How does an antibody grip a surface that mixes charged side chains with small greasy patches? That is the problem posed by this largely helical site on a bacterial monooxygenase. Covering its nonpolar groups releases water, but burying the charges beside them is costly unless they find new partners.

The target sequence is: MITVLVKFKISNELNLKTLKEKFIETSTLYVDVEGLLRKNYIADIEKGYAGGVYTFTKIEFAKKWFDEERIKWITERYSKPEITYFESPVIVDNEKNKIIS

The starting antibody Fv is: VH: QVQLVQSGAEVKKPGASVKVSCKGSGYTDRRLWIHWVRQAPGQRLEWIGEIPVRRRFIKYNQKFKGRVTLTVDISASTAYMELSSLRSEDTAVYYCARSIPERFYFFLDIWGQGTLVTVSS VL: DVVMTQSPLSLPVTPGEPASISCRSSQSHGGISNDPFLNWYLQKPGQSPQLLIYGASNRASGVPDRFSGSGSGTDFTLKISRVEAEDVGVYYCMQLSPGTFTFGQGTKVEIK

Here is the predicted structure of the unmutated complex.
Amino acid sequence: MITVLVKFKISNELNLKTLKEKFIETSTLYVDVEGLLRKNYIADIEKGYAGGVYTFTKIEFAKKWFDEERIKWITERYSKPEITYFESPVIVDNEKNKIIS
Amino acid sequence: QVQLVQSGAEVKKPGASVKVSCKGSGYTDRRLWIHWVRQAPGQRLEWIGEIPVRRRFIKYNQKFKGRVTLTVDISASTAYMELSSLRSEDTAVYYCARSIPERFYFFLDIWGQGTLVTVSS
Amino acid sequence: DVVMTQSPLSLPVTPGEPASISCRSSQSHGGISNDPFLNWYLQKPGQSPQLLIYGASNRASGVPDRFSGSGSGTDFTLKISRVEAEDVGVYYCMQLSPGTFTFGQGTKVEIK
């Protein structure tokens, strides 16, 4: 399991309502993306950041998704993203009553 | 291989329901979505809702929520739209259309021929 | 709710002349483009709509290169470099917005 943290600056003109609307617009693009188990859209309006927390089954799928074209897309839509990859050797899922390892 | 064929025209009384079918191919595609759009006489196109064929992320235009039900029969490669409590204002041509969301874009690339639903006393 | 406004609503043209149709979204753009979810459709007389342009500027398969799309933010344009008789019909812009897909009023292109 791989967790990807994506963070980027947003315009100080954006509020949470507008940002949520923009997140909803892109959300259907993530349905059944190969290897993507979960995406949490994230925002910190006070500090002027947004992004996402992704869970992928394998690093290959995460790298395939965050290619040069995707980074350009995010940069043009918001700003240049900071992207950090982590191994997730253990996941505690209280909603599904599971410890995934 | 890419045609969407809709059921024939319907005439209904106010208060009735109508169920329009949309038969196509490729409903086994994991990322295929069916959309429903209507056009009343002389009016603009109006989106009704969307249904992904392999998931339960059904979304309705708020205007129709509570009166519209979207379903898919994957084995029959057929999508359905049911609209209940019909009024004269629901008289329109009803279209189905498909989309396969890709990396950056979402668009309706193939449309059915349309189904005229007439609601009259 | 998002409103899509097209201009003009009626566009009589002479064959061979250029044509231009604008589409404006009421949605606040806050520096965020709607380009990926802005599409153009043509509905020819007696036919269902057909996709012309997706993602503001990309021609759909089989669409002649006399059609081009441009714009960003809330302001978008469809251009026909030289109108042909087969181009008559109603042109719609469409934008994905939260909870719905929103179409413009349509622009009727006809030969004068």
């Amino acid at each position: 399991m791989i967790t990807v943290l994506v963070k980027f600056k947003i315009s100080n003109e954006l509020n949470l309502k507008t940002l949520k609307e923009k997140f909803i617009e892109t959300s259907t693009l993530y349905v059944d993306v190969e290897g993507l188990l979960r995406k949490n859209y994230i925002a910190d309006i006070e500090k002027g950041y947004a992004g996402g927390v992704y869970t992928f089954t394998k690093i290959e799928f995460a790298k395939k998704w965050f290619d040069e074209e995707r980074i350009k897309w995010i940069t043009e839509r918001y700003s240049k993203p900071e992207i950090t990859y982590f191994e997730s050797p253990v996941i505690v899922d209280n909603e599904k009553n599971k410890i995934i390892s | 291989q890419v045609q969407l064929v809709q059921s024939g025209a319907e005439v209904k009384k106010p208060g009735a329901s109508v169920k329009v079918s949309c038969k196509g191919s490729g409903y086994t595609d994991r990322r295929l979505w069916i959309h429903w759009v209507r056009q009343a006489p002389g009016q603009r196109l109006e989106w009704i809702g969307e249904i992904p064929v392999r998931r339960r992320f059904i979304k309705y235009n708020q205007k129709f929520k509570g009166r519209v039900t979207l379903t898919v029969d994957i084995s029959a490669s057929t999508a359905y739209m049911e609209l209940s409590s019909l009024r004269s204002e629901d008289t329109a041509v009803y279209y189905c259309a498909r989309s396969i969301p890709e990396r950056f874009y979402f668009f309706l690339d193939i449309w059915g021929q349309g189904t005229l639903v007439t609601v009259s006393s | 709710d998002v409103v899509m406004t097209q201009s003009p609503l009626s566009l009589p043209v002479t064959p061979g002349e250029p044509a231009s149709i604008s589409c404006r979204s009421s949605q606040s753009h806050g520096g965020i483009s709607n380009d990926p979810f802005l599409n153009w459709y043509l509905q020819k007389p007696g036919q269902s709509p057909q996709l012309l342009i997706y993602g503001a500027s990309n021609r759909a398969s089989g669409v002649p290169d006399r059609f081009s799309g441009s714009g960003s933010g809330t302001d978008f344009t469809l251009k026909i470099s030289r109108v042909e008789a087969e181009d008559v019909g109603v042109y719609y812009c469409m934008q994905l917005s939260p909870g719905t897909f929103t179409f413009g009023q349509g622009t009727k292109v006809e030969i004068k």

All structures and binding outcomes here come from computation, not measurement. Numbering is sequential along each chain. Antibody residues are marked VH or VL, and unmarked residues belong to the target.

At the outset, VH Trp33, VH Phe57 and VH Phe106 cover the target's Thr28 and Val31, while VH arginines pair with Asp32, Asp67 and Glu69. VL lies mainly along the helix from Glu21 to Leu29. Each variant is compared with the template, the best design so far.

Does VL P98G bring about stronger binding than that of the starting design? Yes, stronger binding is predicted. The proline in CDR-L3 rests against Glu21, whereas glycine makes a backbone hydrogen bond to Glu25, and VL Gln27 switches its hydrogen bond from Glu25 to Glu21. Glycine's flexibility and free backbone NH may help the loop settle against this acidic helix. The variant becomes the template.

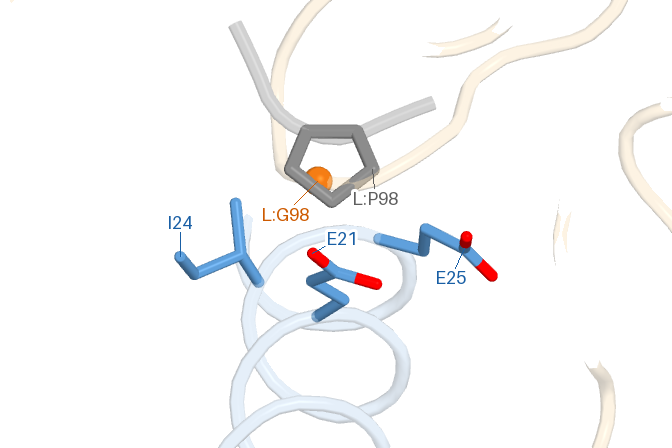
VL P98G is shown with the old side chain gray, the new residue orange and target Glu21, Ile24 and Glu25 blue. Here and below, any dashes link polar atoms that lie close in one sampled model; the text counts only contacts that most of the models share.

Can anyone tell me whether VL I32P loses or gains affinity? The prediction is neither gain nor loss. Isoleucine in CDR-L1 touches Leu14, Lys22, Arg77 and Tyr78, while proline touches Glu76 and Arg77. The bond from VL His29 to Lys22 and the contact of VH Arg30 with Asp32 also go. The contacts do not explain the tie, and isoleucine stays.

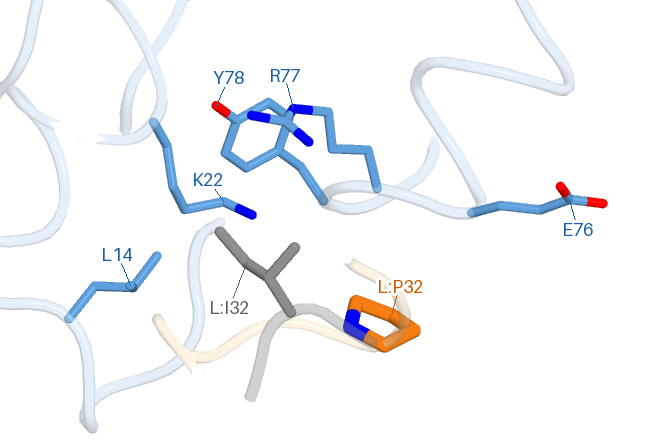
VL I32P is shown with target Leu14, Lys22, Glu76, Arg77 and Tyr78.

Is VH F104I an upgrade? No, it is a large predicted downgrade. This CDR-H3 phenylalanine lies against Glu69, Arg70 and Trp73. The isoleucine variant cannot be placed reliably on the target, so its contacts are unknown, but a flat ring plausibly suits Trp73 better than a short, branched chain does.

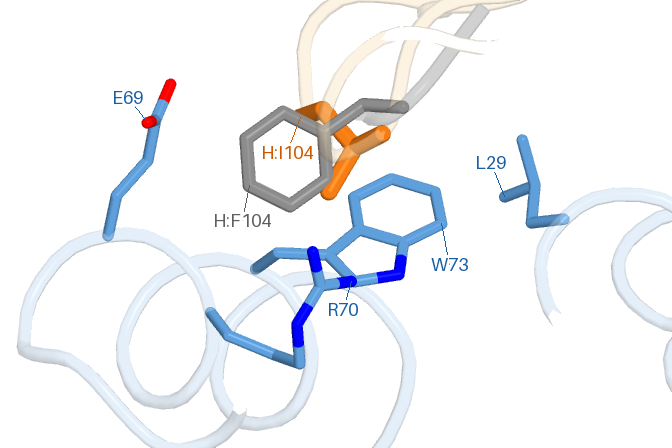
VH F104I is shown with target Leu29, Glu69, Arg70 and Trp73.

How, does VL G98Y change binding? It erodes predicted binding. Tyrosine leans on Glu21 and hydrogen-bonds to it, but glycine's backbone bond to Glu25 disappears. The new contacts apparently do not repay the cost of accommodating a side chain.

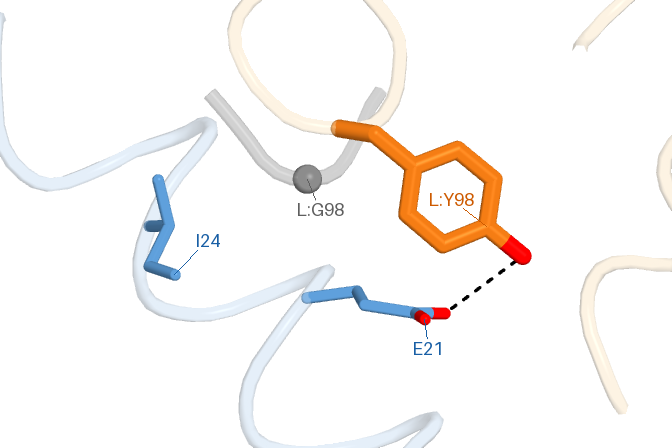
VL G98Y is shown with target Glu21 and Ile24.

Any binding benefit from VH F106Y? Yes, a predicted benefit. Either ring in this CDR-H3 position sits against Thr28, and elsewhere VL Pro36 loses touch with Trp73. A hydroxyl may suit partly polar surroundings, but no new hydrogen bond appears to explain the gain. Tyrosine joins the template.

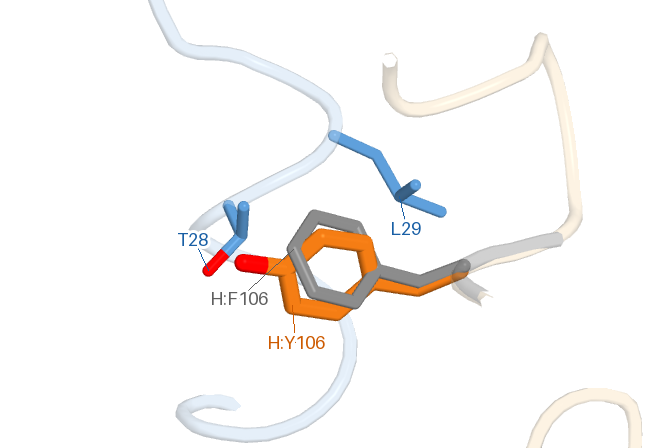
VH F106Y is shown with target Thr28 and Leu29.

Does VL F37W bind more strongly than the template? No, modelled binding weakens. Tryptophan keeps this CDR-L1 phenylalanine's contacts with Glu25, Thr26 and Leu29 and adds a hydrogen bond to Glu25, while VH Arg30 leaves Asp32. The larger ring may shift the fit enough to outweigh the extra bond.

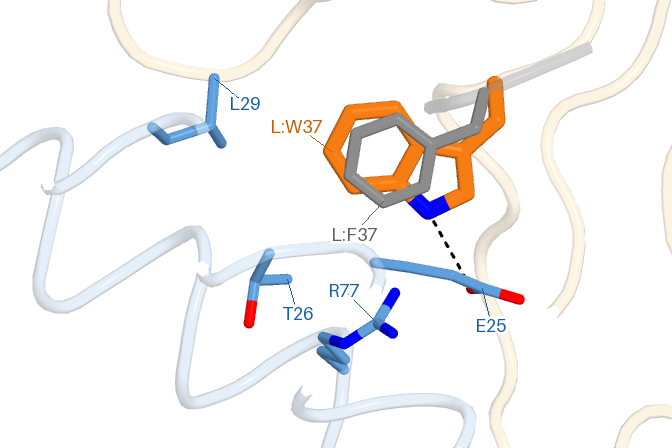
VL F37W is shown with target Glu25, Thr26, Leu29 and Arg77.

Would you say that VL F37L loses or gains affinity? It loses a great deal of predicted affinity. Leucine still reaches Glu25 but gives up Thr26 and Leu29. Taken with the tryptophan result, this suggests that phenylalanine has the size and shape to span this turn of helix.

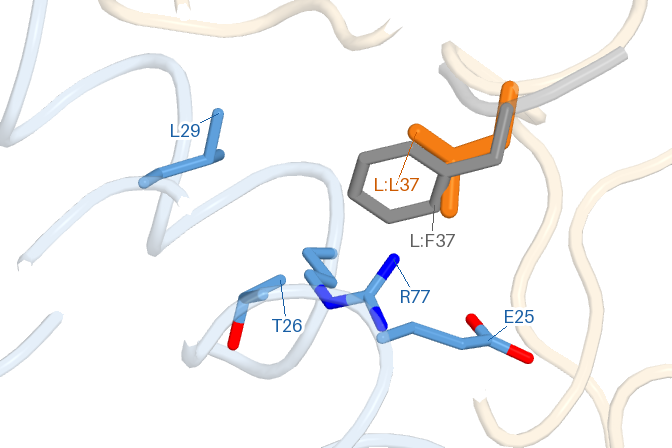
VL F37L is shown with target Glu25, Thr26, Leu29 and Arg77.

Is VL S28Q an upgrade? No, it is computed to be more of a sidegrade. Serine in CDR-L1 has no lasting contact with the target, and glutamine only grazes Thr18. Exchanging polar side chains at the rim probably matters little, and the template keeps serine.

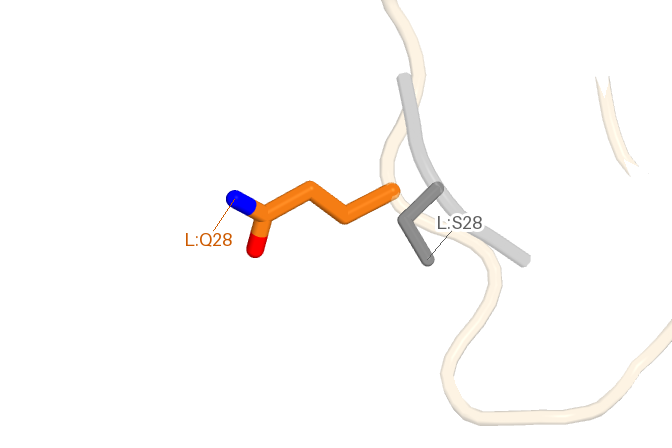
VL S28Q is shown with no target residue near enough to draw.

What does VH P101S do to binding? It erodes binding in the model. Proline in CDR-H3 presses on Leu29, whereas serine hydrogen-bonds to the backbone of Thr28, and VL Pro36 regains Trp73. Proline's nonpolar contact and its restraint on the loop may be worth more than those additions.

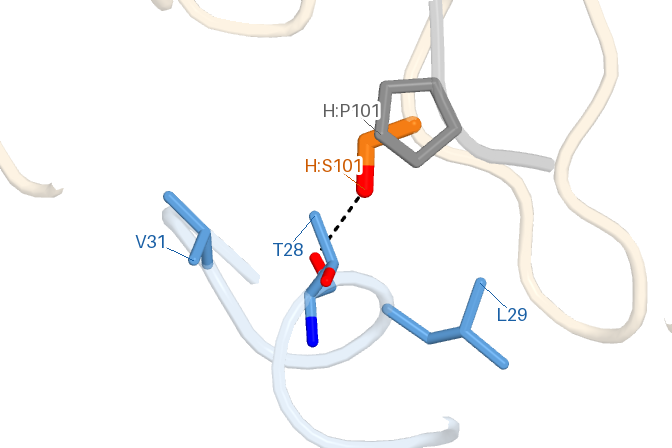
VH P101S is shown with target Thr28, Leu29 and Val31.

Any binding benefit from VH P101W? None, it is a severe predicted liability. Tryptophan touches Leu29 as proline does, and VL Pro36 again meets Trp73, so the contacts alone do not explain the loss. With both a small and a large replacement faring worse, proline's compact, rigid ring seems to matter.

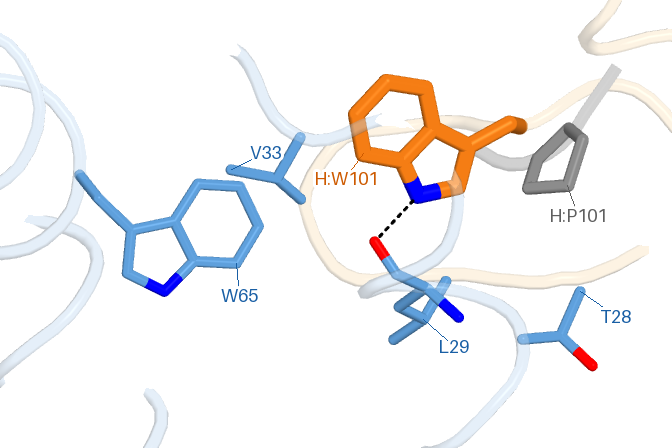
VH P101W is shown with target Thr28, Leu29, Val33 and Trp65.

Does VH F57I bring about stronger binding than the template's? Yes, stronger binding is expected. Isoleucine in CDR-H2 keeps phenylalanine's contact with Val31. Around it, VH Pro52 now meets Val31, VH Glu50 hydrogen-bonds to Thr28 and VH Arg31 bonds to the backbone of Asp32, although VH Arg30 loses Asp32. The smaller side chain may let its neighbours approach more closely. This substitution is carried forward.

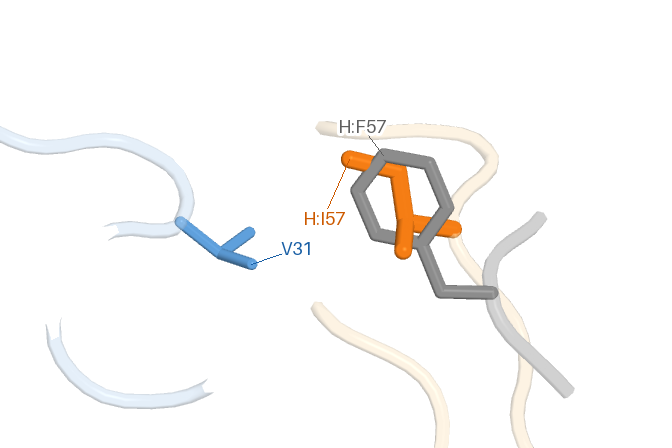
VH F57I is shown with target Val31.

Could you tell me whether VH E50S loses or gains affinity? Computed affinity falls sharply. Glutamate in CDR-H2 hydrogen-bonds to Thr28, while the shorter serine makes no stable target contact. VH Arg31 also loses its bonds to the backbone of Val31 and Asp32, and VH Arg54 slips off Asp32. A new salt bridge from VH Arg30 to Asp32 does not compensate, suggesting that the glutamate supports a wider network.

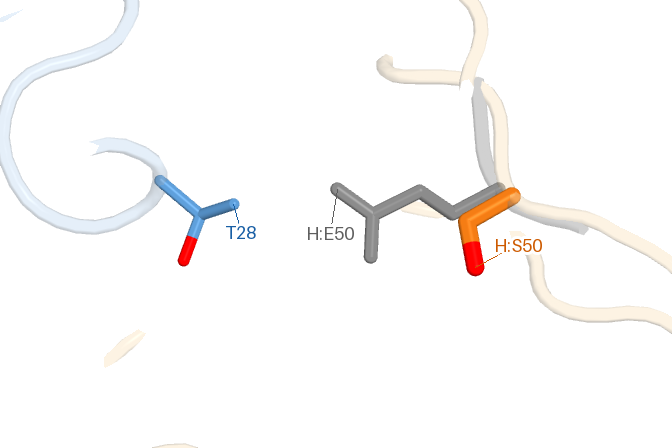
VH E50S is shown with target Thr28.

Is VL G98I an upgrade? No, the prediction is a downgrade. Isoleucine touches Glu21, but glycine's backbone bond to Glu25 is lost, as is the bond from VL Gln27 to Glu21. Branching close to the backbone may hinder a loop shape that glycine adopts easily.

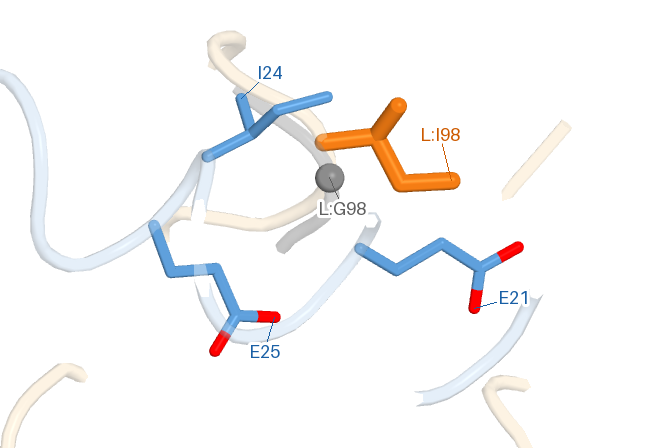
VL G98I is shown with target Glu21, Ile24 and Glu25.

Briefly, how does VL G98N change binding? It erodes modelled binding. Asparagine touches Glu21 and keeps the backbone bond to Glu25, yet the bonds from VH Glu50 to Thr28 and from VH Lys59 to Ser27 vanish. The Glu25 bond is therefore not the whole story, and having no side chain here may help both chains sit well.

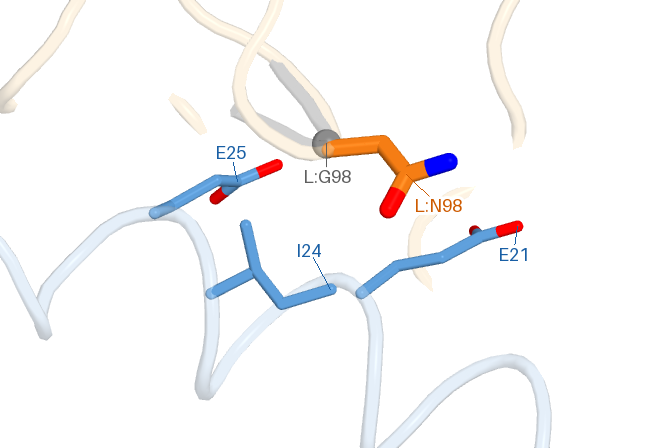
VL G98N is shown with target Glu21, Ile24 and Glu25.

Any binding benefit from VL L96F? None, it is a predicted liability. Leucine in CDR-L3 touches Glu25, and phenylalanine reaches Thr28 as well. However, hydrogen bonds are lost from VH Glu50 to Thr28, VH Lys59 to Ser27 and VL Gly98 to Glu25. The ring seems to crowd this polar network.

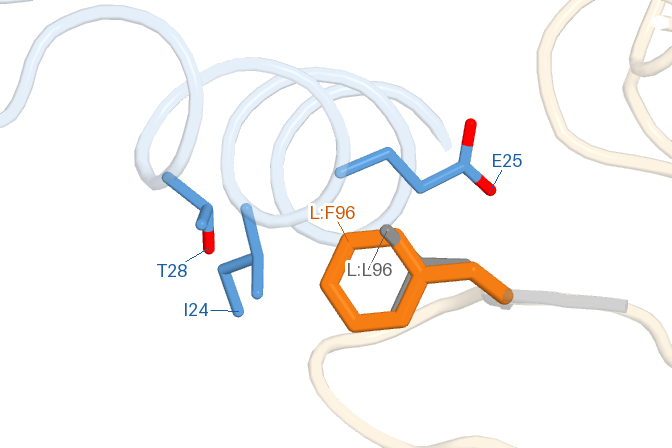
VL L96F is shown with target Ile24, Glu25 and Thr28.

Does VH W33Y bind more strongly than the template? No, predicted binding weakens greatly. Tryptophan in CDR-H1 covers Thr28 and Val31, but tyrosine covers only Thr28. VH Pro52 also loses Val31, and the bonds from VH Glu50 to Thr28 and from VH Arg31 to the Asp32 backbone break. New contacts from VH Pro101 to Thr28, VH Arg103 to Arg70 and VL Ser33 to Glu76 do not offset this. The broad indole probably holds this region together.

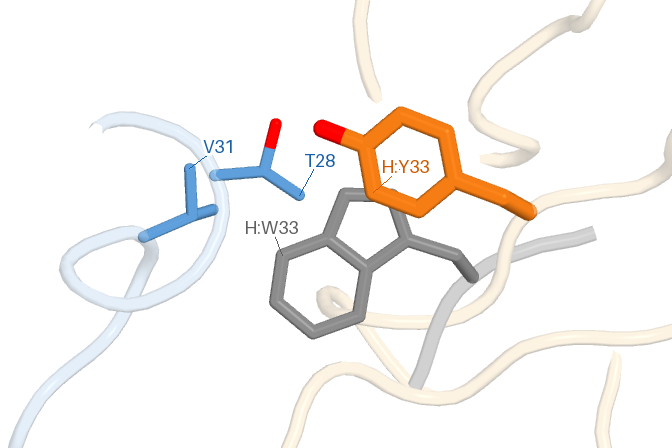
VH W33Y is shown with target Thr28 and Val31.

The best design of the series combines VL P98G, VH F106Y and VH F57I. It ranks far above the start in predicted binding, and its interface is modelled with confidence.

Its sequence is: VH: QVQLVQSGAEVKKPGASVKVSCKGSGYTDRRLWIHWVRQAPGQRLEWIGEIPVRRRIIKYNQKFKGRVTLTVDISASTAYMELSSLRSEDTAVYYCARSIPERFYYFLDIWGQGTLVTVSS VL: DVVMTQSPLSLPVTPGEPASISCRSSQSHGGISNDPFLNWYLQKPGQSPQLLIYGASNRASGVPDRFSGSGSGTDFTLKISRVEAEDVGVYYCMQLSGGTFTFGQGTKVEIK

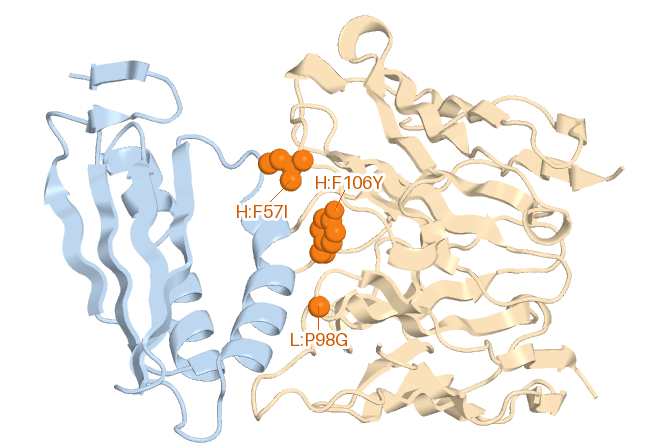
The final complex shows the target in pale blue and the antibody in pale orange, with side chains that differ from the start as orange spheres.

What, then, does this target want from a binder? The predictions favor aromatic rings matched to their patches: VH Trp33 across Thr28 and Val31, VH Phe104 against Glu69, Arg70 and Trp73, VH Tyr106 on Thr28 and Leu29, and VL Phe37 across Glu25, Thr26 and Leu29. Beside these they favor compact residues, namely VH Ile57, VH Pro101, VL Leu96 and VL Gly98.

They also favor keeping VH Glu50 as a hydrogen-bond partner for Thr28. In the final model, VH Arg54 and VH Arg55 pair with Asp32, and VH Arg103 with Asp67 and Glu69, although no variant tests these arginines. VL positions 28 and 32 each tolerate the one substitution tried.

The predictions argue against shrinking VH Trp33, VH Phe104 or VL Phe37, and against adding bulk at VH 101 or VL 37, 96 or 98. On this surface, an extra contact is best judged together with the neighbouring contacts it displaces.